# Side-chain replacements in a nanobody against a bacterial L,D-transpeptidase family protein

The starting design is a nanobody (VHH) modelled against a bacterial protein of the L,D-transpeptidase family. All structures and binding effects here are computed estimates that only experiments could confirm.

Target sequence: MRRRDLVGGLALAACGLGTGQALAAAPARRPFRGRVDELRVVKHERRLYGYAGGVEVLTMNVALGIQPRGPKTREGDGRTPEGRYSIIAARPDSDYYRSLLISYPNAEDKARARAAGVRPGGQIMLHGLDPAIGAVWRDRHWMFNWTNGCVAVTNAEMDVLWGSVALGTPIEILA

Starting nanobody: QVQLQESGGGLVQPGGSLRLSCAASGTIVGIVVMGWYRQAPGKERELVASIFTDGDTMYAESVEGRFTISRDNVKNTLYLQMNSLKPEDTAMYYCRDITHGSWGQGTQVTVSS

Structure prediction before any mutation:
Amino acid sequence: MRRRDLVGGLALAACGLGTGQALAAAPARRPFRGRVDELRVVKHERRLYGYAGGVEVLTMNVALGIQPRGPKTREGDGRTPEGRYSIIAARPDSDYYRSLLISYPNAEDKARARAAGVRPGGQIMLHGLDPAIGAVWRDRHWMFNWTNGCVAVTNAEMDVLWGSVALGTPIEILA
Amino acid sequence: QVQLQESGGGLVQPGGSLRLSCAASGTIVGIVVMGWYRQAPGKERELVASIFTDGDTMYAESVEGRFTISRDNVKNTLYLQMNSLKPEDTAMYYCRDITHGSWGQGTQVTVSS
Repeated sequence: MRRRDLVGGLALAACGLGTGQALAAAPARRPFRGRVDELRVVKHERRLYGYAGGVEVLTMNVALGIQPRGPKTREGDGRTPEGRYSIIAARPDSDYYRSLLISYPNAEDKARARAAGVRPGGQIMLHGLDPAIGAVWRDRHWMFNWTNGCVAVTNAEMDVLWGSVALGTPIEILA
Repeated sequence: QVQLQESGGGLVQPGGSLRLSCAASGTIVGIVVMGWYRQAPGKERELVASIFTDGDTMYAESVEGRFTISRDNVKNTLYLQMNSLKPEDTAMYYCRDITHGSWGQGTQVTVSS
């Protein structure tokens, strides 16, 4: 198992105070070391939040599907789902570093797809970056929605999720 | 889904220049990000440059300032202008539709005295 240690002694999230520019808040640099019991993706913000006992403990910038508005309704539409899901598998040998399988399609998604006569798709993941991509894109990966519907984070962020999110954890994906 | 065909590789002296082309055909709609990769013998394939739909670009440190990625949306062609070439740039170069994961067949670039 590969370790990319963000815990390597640089604990300073650094005071971003005093910059003259309106910068998006960076995710915390110090890794969270607890159990997350709820995840939330807010698509219009391109953000992932993690909670422990109702308290926000993780915040990450994410890349979404290439069609970022509207819920996934069919296979191949490039959209990230909207709805209530759970984490149902963990895959340590992903082409995207590591991945957590999201339970898309849920019952509502299946019913909608059936009524429309289409396949709903599947294999919607919360995942890291291909190492080759990660080496170049780094923290800028989220500047564009580039996936086929998955939710992408950095590999450092994926390591935090790997250690803090269990199978069965609810994930709600909101517009 | 997309079919990608690279060209423009060849043999060049150190300090020289080459321009690689990647013609895209088939299902082109929905491609948001494309890139050039390279693989030297015995090494892992590495991303060299990417270009996004809005024109933003990202480069590997080893090529920044020497290579320029560009895209012609009328011809559906991706380019890599490679200047100040070094022996270390010798590799098979691949075009990729990063959005959908499709690869071209590759074109060889050899930089030698």

Numbering is sequential along each chain, not by an antibody scheme.

The nanobody sits across a target helix and neighbouring loops. Its framework residue L47 lies against the helix at target A132, I133, V136 and W137. Binder V33 in CDR1, S50, F52 and M58 in CDR2, and I98 in CDR3 also meet W137, and S50 hydrogen-bonds to it. Binder F52, D54 and D56 gather at target F144, while M58 reaches target R140. Binder V32 and T99 rest on target I66, and T99 makes a backbone hydrogen bond to target N148. A salt bridge joins binder R96 to target D130.

## 1. F52L+I98V

With F52L+I98V, the design is far less likely to bind, by the model, and the start remains the reference. Binder L52 keeps target F144 but loses W137. V98 also leaves W137, though it gains a backbone hydrogen bond to target Y96. Shrinking two side chains beside the same tryptophan probably costs more packing than that bond repays.

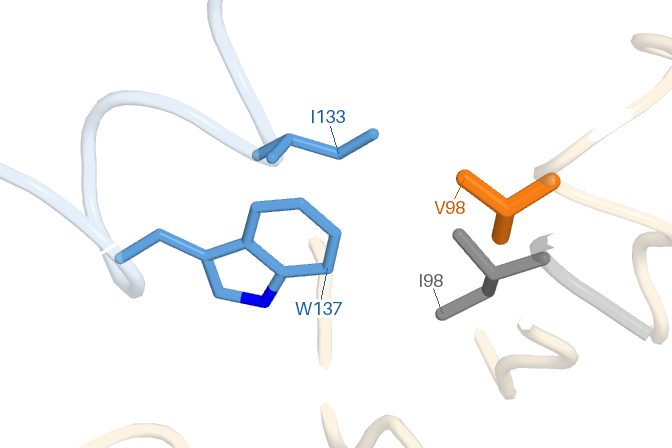
I98V beside target I133 and W137, with the old side chain gray, the new one orange and target residues blue. Throughout, dashed lines are the polar contacts of just the one model drawn; some don't hold up in repeat predictions, and the text doesn't count them.

## 2. V33T+H100T

The modelled interface improves with V33T+H100T, which becomes the reference. Binder T33 keeps target W137 and adds W146. In CDR3, H100 only grazes target I66 and N148, and T100 has no consistent partner.

Elsewhere, binder M58 gains target F144, binder I98 gains target W146, and binder T99 hydrogen-bonds to the W146 backbone, while binder V32 leaves I66. Fuller engagement of the loop carrying W146 may explain the gain, but neither replacement can be credited alone.

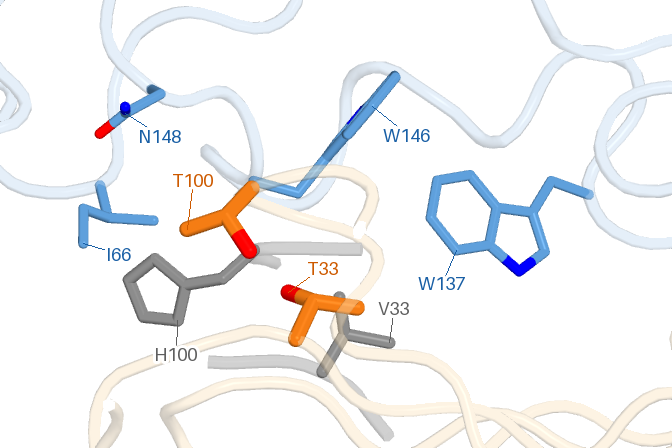
V33T and H100T with target I66, W137, W146 and N148.

## 3. F52Y+Y59V

F52Y+Y59V is far inferior by the score and is dropped. Binder Y52 retains target W137 and F144 and adds a hydrogen bond to W137. CDR2 position 59 only brushes target V136 with either side chain. These contacts do not explain the decline, but they show that an extra hydrogen bond is no guarantee of improvement.

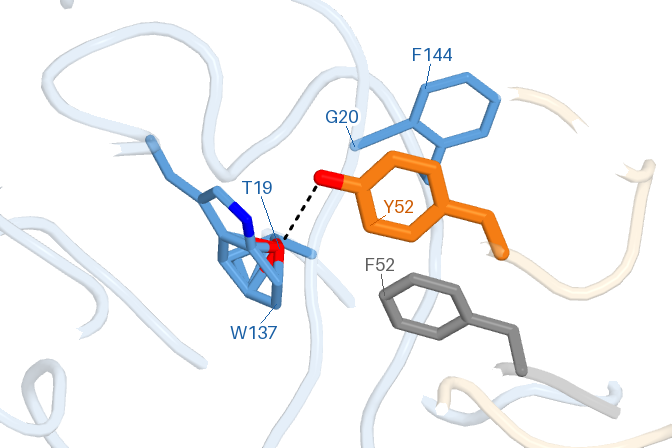
F52Y with target W137 and F144, alongside T19 and G20.

## 4. T33V+M58F

T33V+M58F is predicted to be harmful, so candidate 2 stays the reference. Binder V33 still meets target W137 and W146, and F58 keeps methionine's partners, target W137, R140 and F144. Framework Y37 gains a hydrogen bond to target D130, while binder D54 loses F144. A rigid ring may fit less comfortably than flexible methionine, although its effect is not isolated.

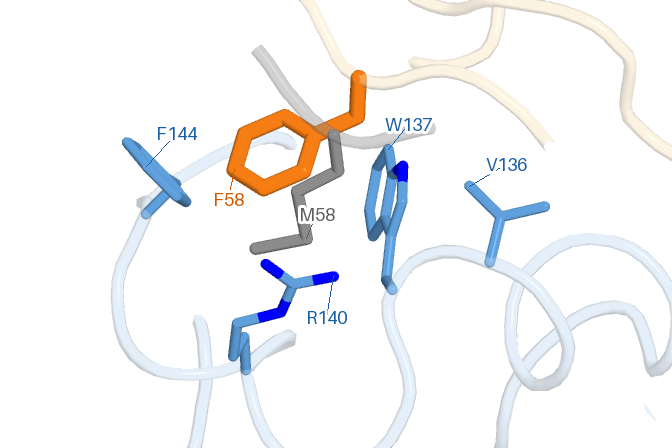
M58F among target V136, W137, R140 and F144.

## 5. S50A+R96K

Under S50A+R96K the modelled interface deteriorates sharply, and neither replacement is kept. Binder A50 still touches target W137 but lacks the hydroxyl that hydrogen-bonds to it. K96 preserves the salt bridge to target D130. Binder T33 also loses W137, and binder D54 loses target F144. The missing hydrogen bond is a plausible cause, though lysine may also be an imperfect substitute for arginine's broad charged group.

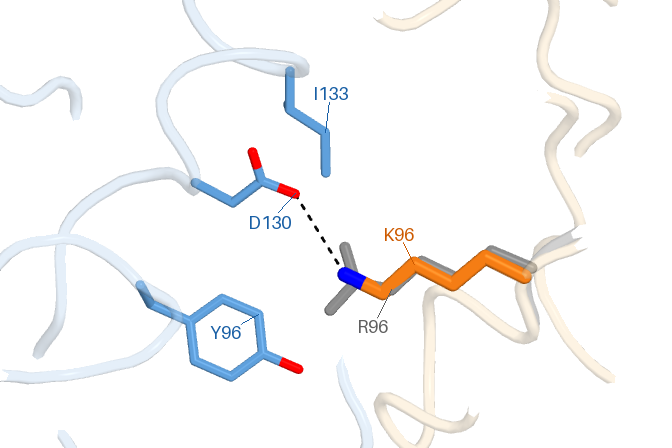
R96K near target Y96, D130 and I133.

## 6. T33D+I98V

The model makes T33D+I98V much less likely to bind, leaving the reference unchanged. In the reference, binder T33 and I98 both lie against target W137 and W146. The candidate cannot be placed reliably, so its contacts are unknown. Putting a carboxylate beside two tryptophans may carry a desolvation cost, compounded by trimming its hydrophobic neighbour.

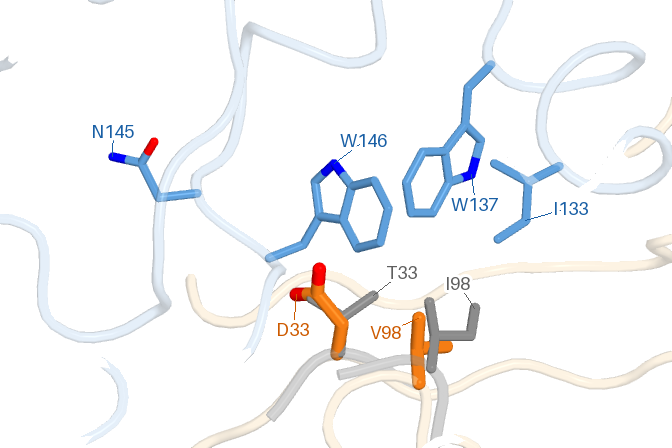
T33D and I98V laid onto the earlier design's pose, with target I133, W137, N145 and W146.

## 7. D56S+T100H

D56S+T100H is superior by the score and becomes the reference, now differing from the start by V33T+D56S. Binder S56 touches target F144 just as aspartate does, and the restored H100 lightly meets target N148. A neutral serine may suit the phenyl ring better than a charged aspartate, although the histidine could also contribute.

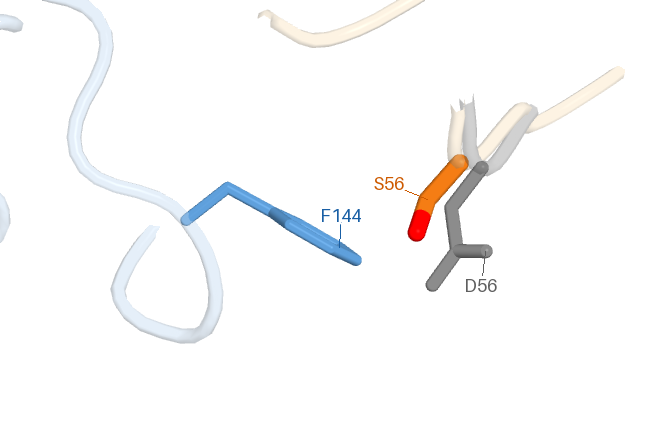
D56S next to target F144.

## 8. D54N+T99Y

D54N+T99Y is inferior by the score and is set aside. Binder N54 keeps the contact with target F144. Y99 still reaches target I66, T147 and N148, but loses threonine's packing against target W146 and its hydrogen bond to that residue's backbone. The nanobody shifts, and binder T33 and I98 lose W146 too. The bulky ring probably cannot reproduce the close approach of a short hydroxyl side chain.

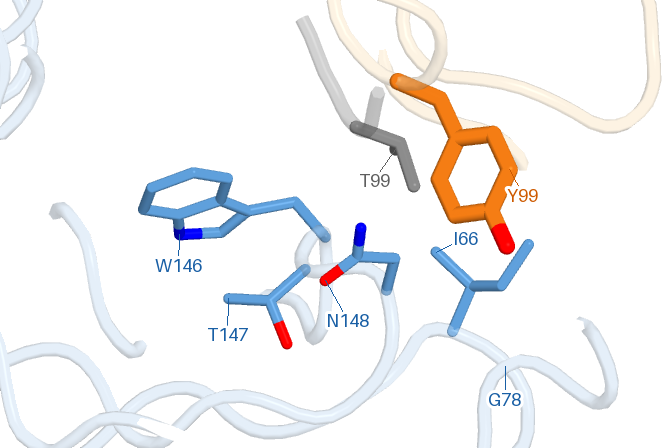
T99Y with target I66, G78, W146, T147 and N148.

## 9. F52Y+I98Y

F52Y+I98Y is predicted to be very harmful, and candidate 7 remains the reference. There, binder F52 contacts target W137, F144 and W146, while binder I98 meets both tryptophans and makes a backbone hydrogen bond to target Y96. No dependable arrangement emerges for the candidate. Enlarging both residues may overcrowd the space around the tryptophans.

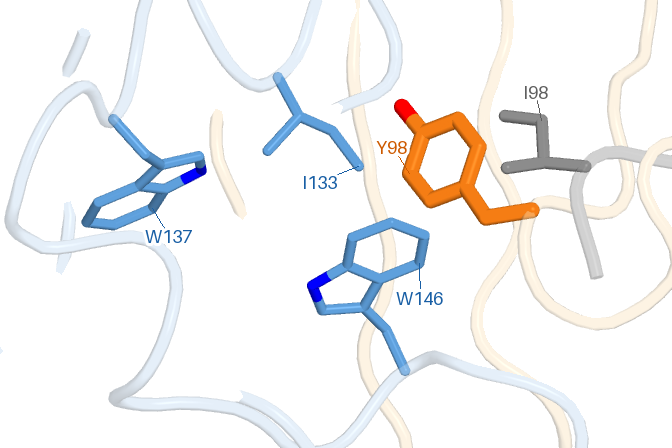
I98Y with target I133, W137 and W146.

## 10. I31F+F52Y

The modelled interface deteriorates greatly with I31F+F52Y, which is not carried forward. CDR1 position 31 stays at the fringe of target I66. Binder Y52 again hydrogen-bonds to target W137 and keeps F144, but lacks the reference's contact with W146. Tyrosine at 52 has now fared badly with three different partners, suggesting that its hydroxyl is poorly accommodated, though it is not tested alone.

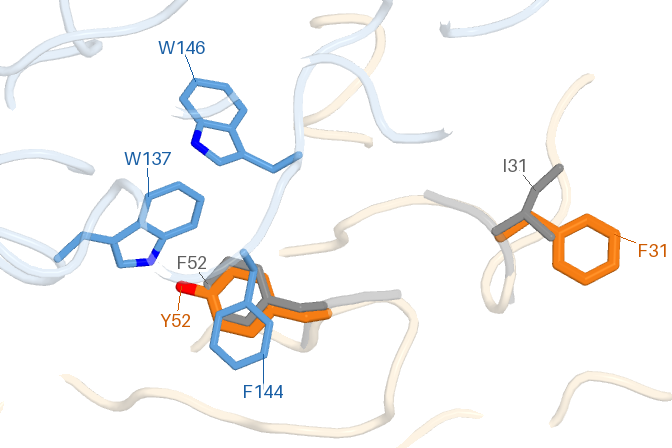
I31F and F52Y with target W137, F144 and W146.

## 11. D54G+Y59R

With D54G+Y59R, the design is more likely to bind, by the model, and both replacements enter the reference. Binder G54 gives up aspartate's contact with target F144, and R59, like tyrosine, only skims target V136. No new contact at either position accounts for the gain. Glycine may ease the CDR2 turn or relieve F144 of a nearby charge, and both replacements make the binder's net charge more positive.

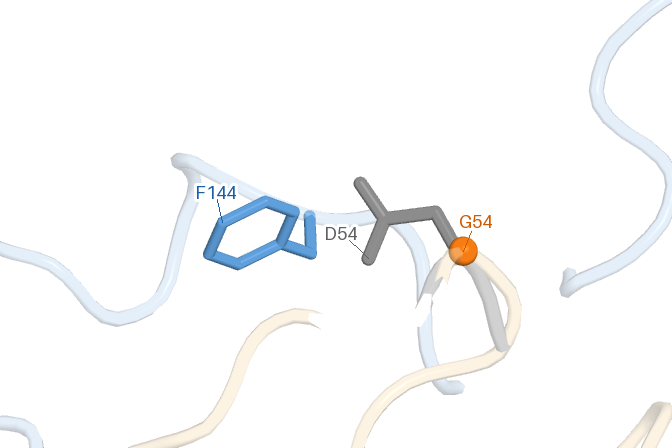
D54G near target F144.

## 12. S56Y+H100N

S56Y+H100N is predicted to be harmless but brings no clear gain, so candidate 11 stays the reference. Binder Y56 keeps target F144 and adds a hydrogen bond to target R140. N100 exchanges histidine's packing against target N148 for a hydrogen bond. These new bonds may do little more than replace bonds to water.

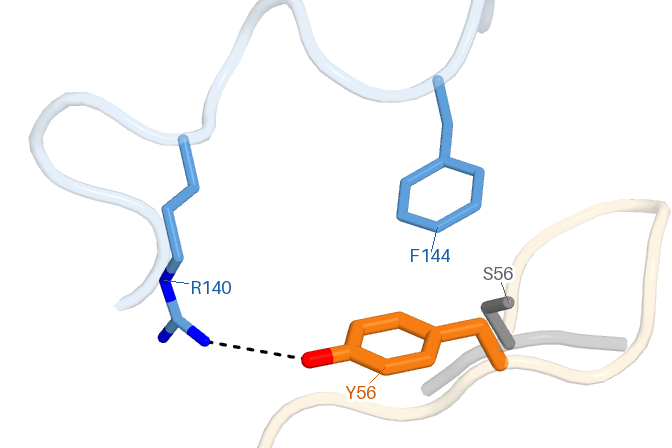
S56Y beside target R140 and F144.

## 13. I31V+S50Y

By the score, I31V+S50Y is greatly inferior, and it is discarded. In the reference, binder I31 hardly reaches target I66, whereas S50 sits against target W137 and hydrogen-bonds to it. The model finds no trustworthy placement for the candidate. The likelier cause is tyrosine at 50, which may be too large for the space serine occupies.

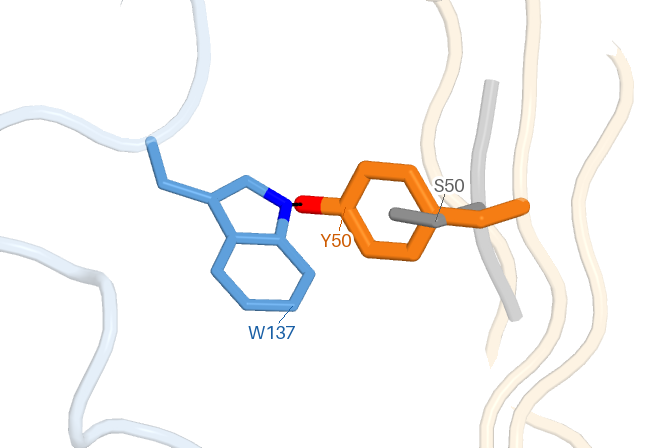
S50Y with target W137.

## 14. T33V+G54D

T33V+G54D, which restores two starting residues, is predicted to be strongly harmful, and the reference stands. Binder D54 regains target F144, while V33 keeps target W137 but loses W146. The nanobody moves, bringing its V32 back to target I66 and taking its F52 off W146. As in candidate 8, a poorer outcome accompanies withdrawal from W146, suggesting that this tryptophan helps seat the binder.

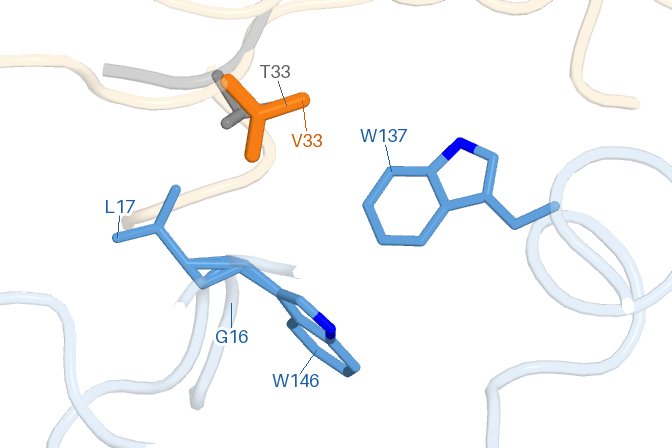
T33V with the old binder laid onto the new pose, showing target G16, L17, W137 and W146.

## 15. I31L+T33V

I31L+T33V is about level by the score, and the reference is retained. Binder L31 remains marginal at target I66. This time V33 holds both target W137 and W146, although binder I98 loses target I133. Valine therefore appears acceptable at 33, which points to G54D, alone or combined with valine, as the problem in candidate 14.

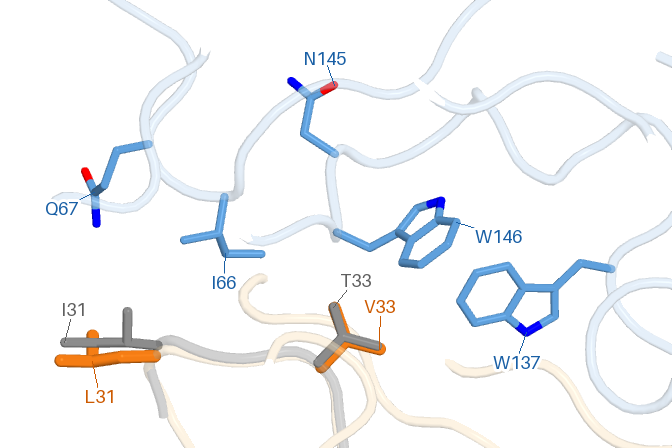
I31L and T33V with target I66, Q67, W137, N145 and W146.

## 16. T53W+T99M

The modelled interface deteriorates severely with T53W+T99M, and both are dropped. In CDR2, T53 grazes target I66 and N145, and W53 grazes only N145. Binder M99 keeps target I66, T147 and N148 but has no hydroxyl for the target W146 backbone. Both replacements tried at 99 lose this hydrogen bond, which supports its importance, though the bulk of W53 may also hurt.

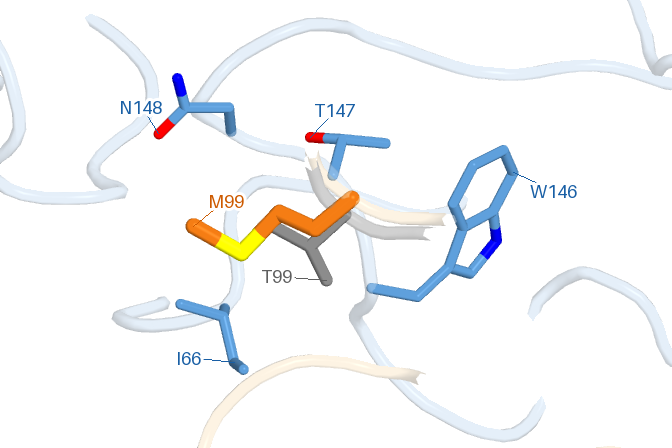
T99M among target I66, W146, T147 and N148.

## 17. S50R+S56N

S50R+S56N leaves the design far less likely to bind, by the model, and is not adopted. In the reference, binder S50 hydrogen-bonds to target W137 and binder S56 touches target F144. The candidate's position is too uncertain to assign contacts. Since position 56 accommodates even tyrosine in candidate 12, the long, charged arginine at 50 is the more probable cause.

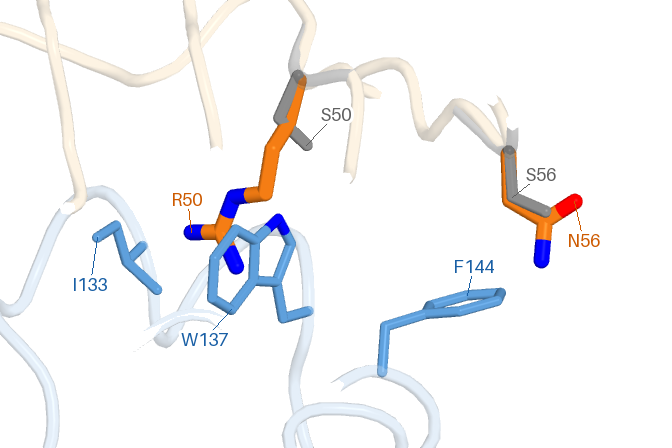
S50R and S56N laid onto the earlier design's pose, with target I133, W137 and F144.

## The final design

The best design is candidate 11, which carries V33T+D54G+D56S+Y59R. It is far superior to the start by the score, and its interface is predicted with confidence.

Final nanobody: QVQLQESGGGLVQPGGSLRLSCAASGTIVGIVTMGWYRQAPGKERELVASIFTGGSTMRAESVEGRFTISRDNVKNTLYLQMNSLKPEDTAMYYCRDITHGSWGQGTQVTVSS

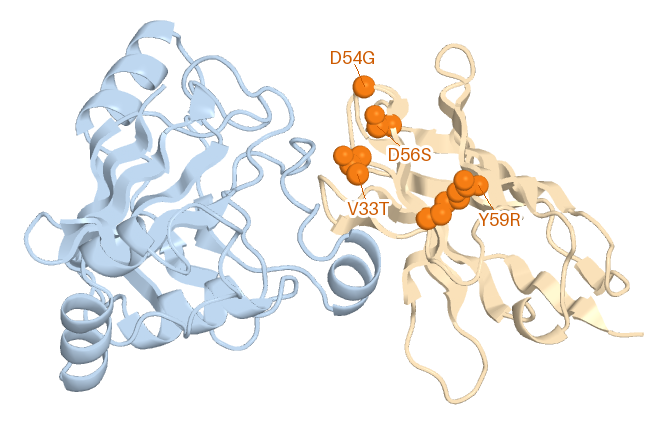
The whole final complex, with the target pale blue, the binder pale orange and side chains that differ from the start as orange spheres.

## What this target wants from a binder

The predictions favor a close, largely uncharged fit around target W137, F144 and W146. Binder F52 touches all three, supported by hydrophobic I98 and flexible M58. Position 33 suits a small, branched, neutral residue, threonine or, in some settings, valine. Short hydroxyl side chains are favored at binder 50 and 99, where serine hydrogen-bonds to target W137 and threonine to the target W146 backbone.

Around this core, binder L47 covers the target helix, and binder R96 and Y37 engage target D130. L47 and Y37 are never varied, so their roles rest on contacts alone. In CDR2, the predictions favor glycine at 54 and a neutral residue at 56 over the starting aspartates. R59 arrives together with G54, and its own contribution is unknown. Binder positions 56 and 100 appear fairly tolerant.

Because replacements come in pairs, the cautions are inferences. The predictions argue against bulk at binder 50, charge at 33, leucine or tyrosine at 52, resizing I98, and losing the hydrogen bonds from 50 or 99. They favor keeping both target tryptophans closely packed over adding hydrogen bonds elsewhere.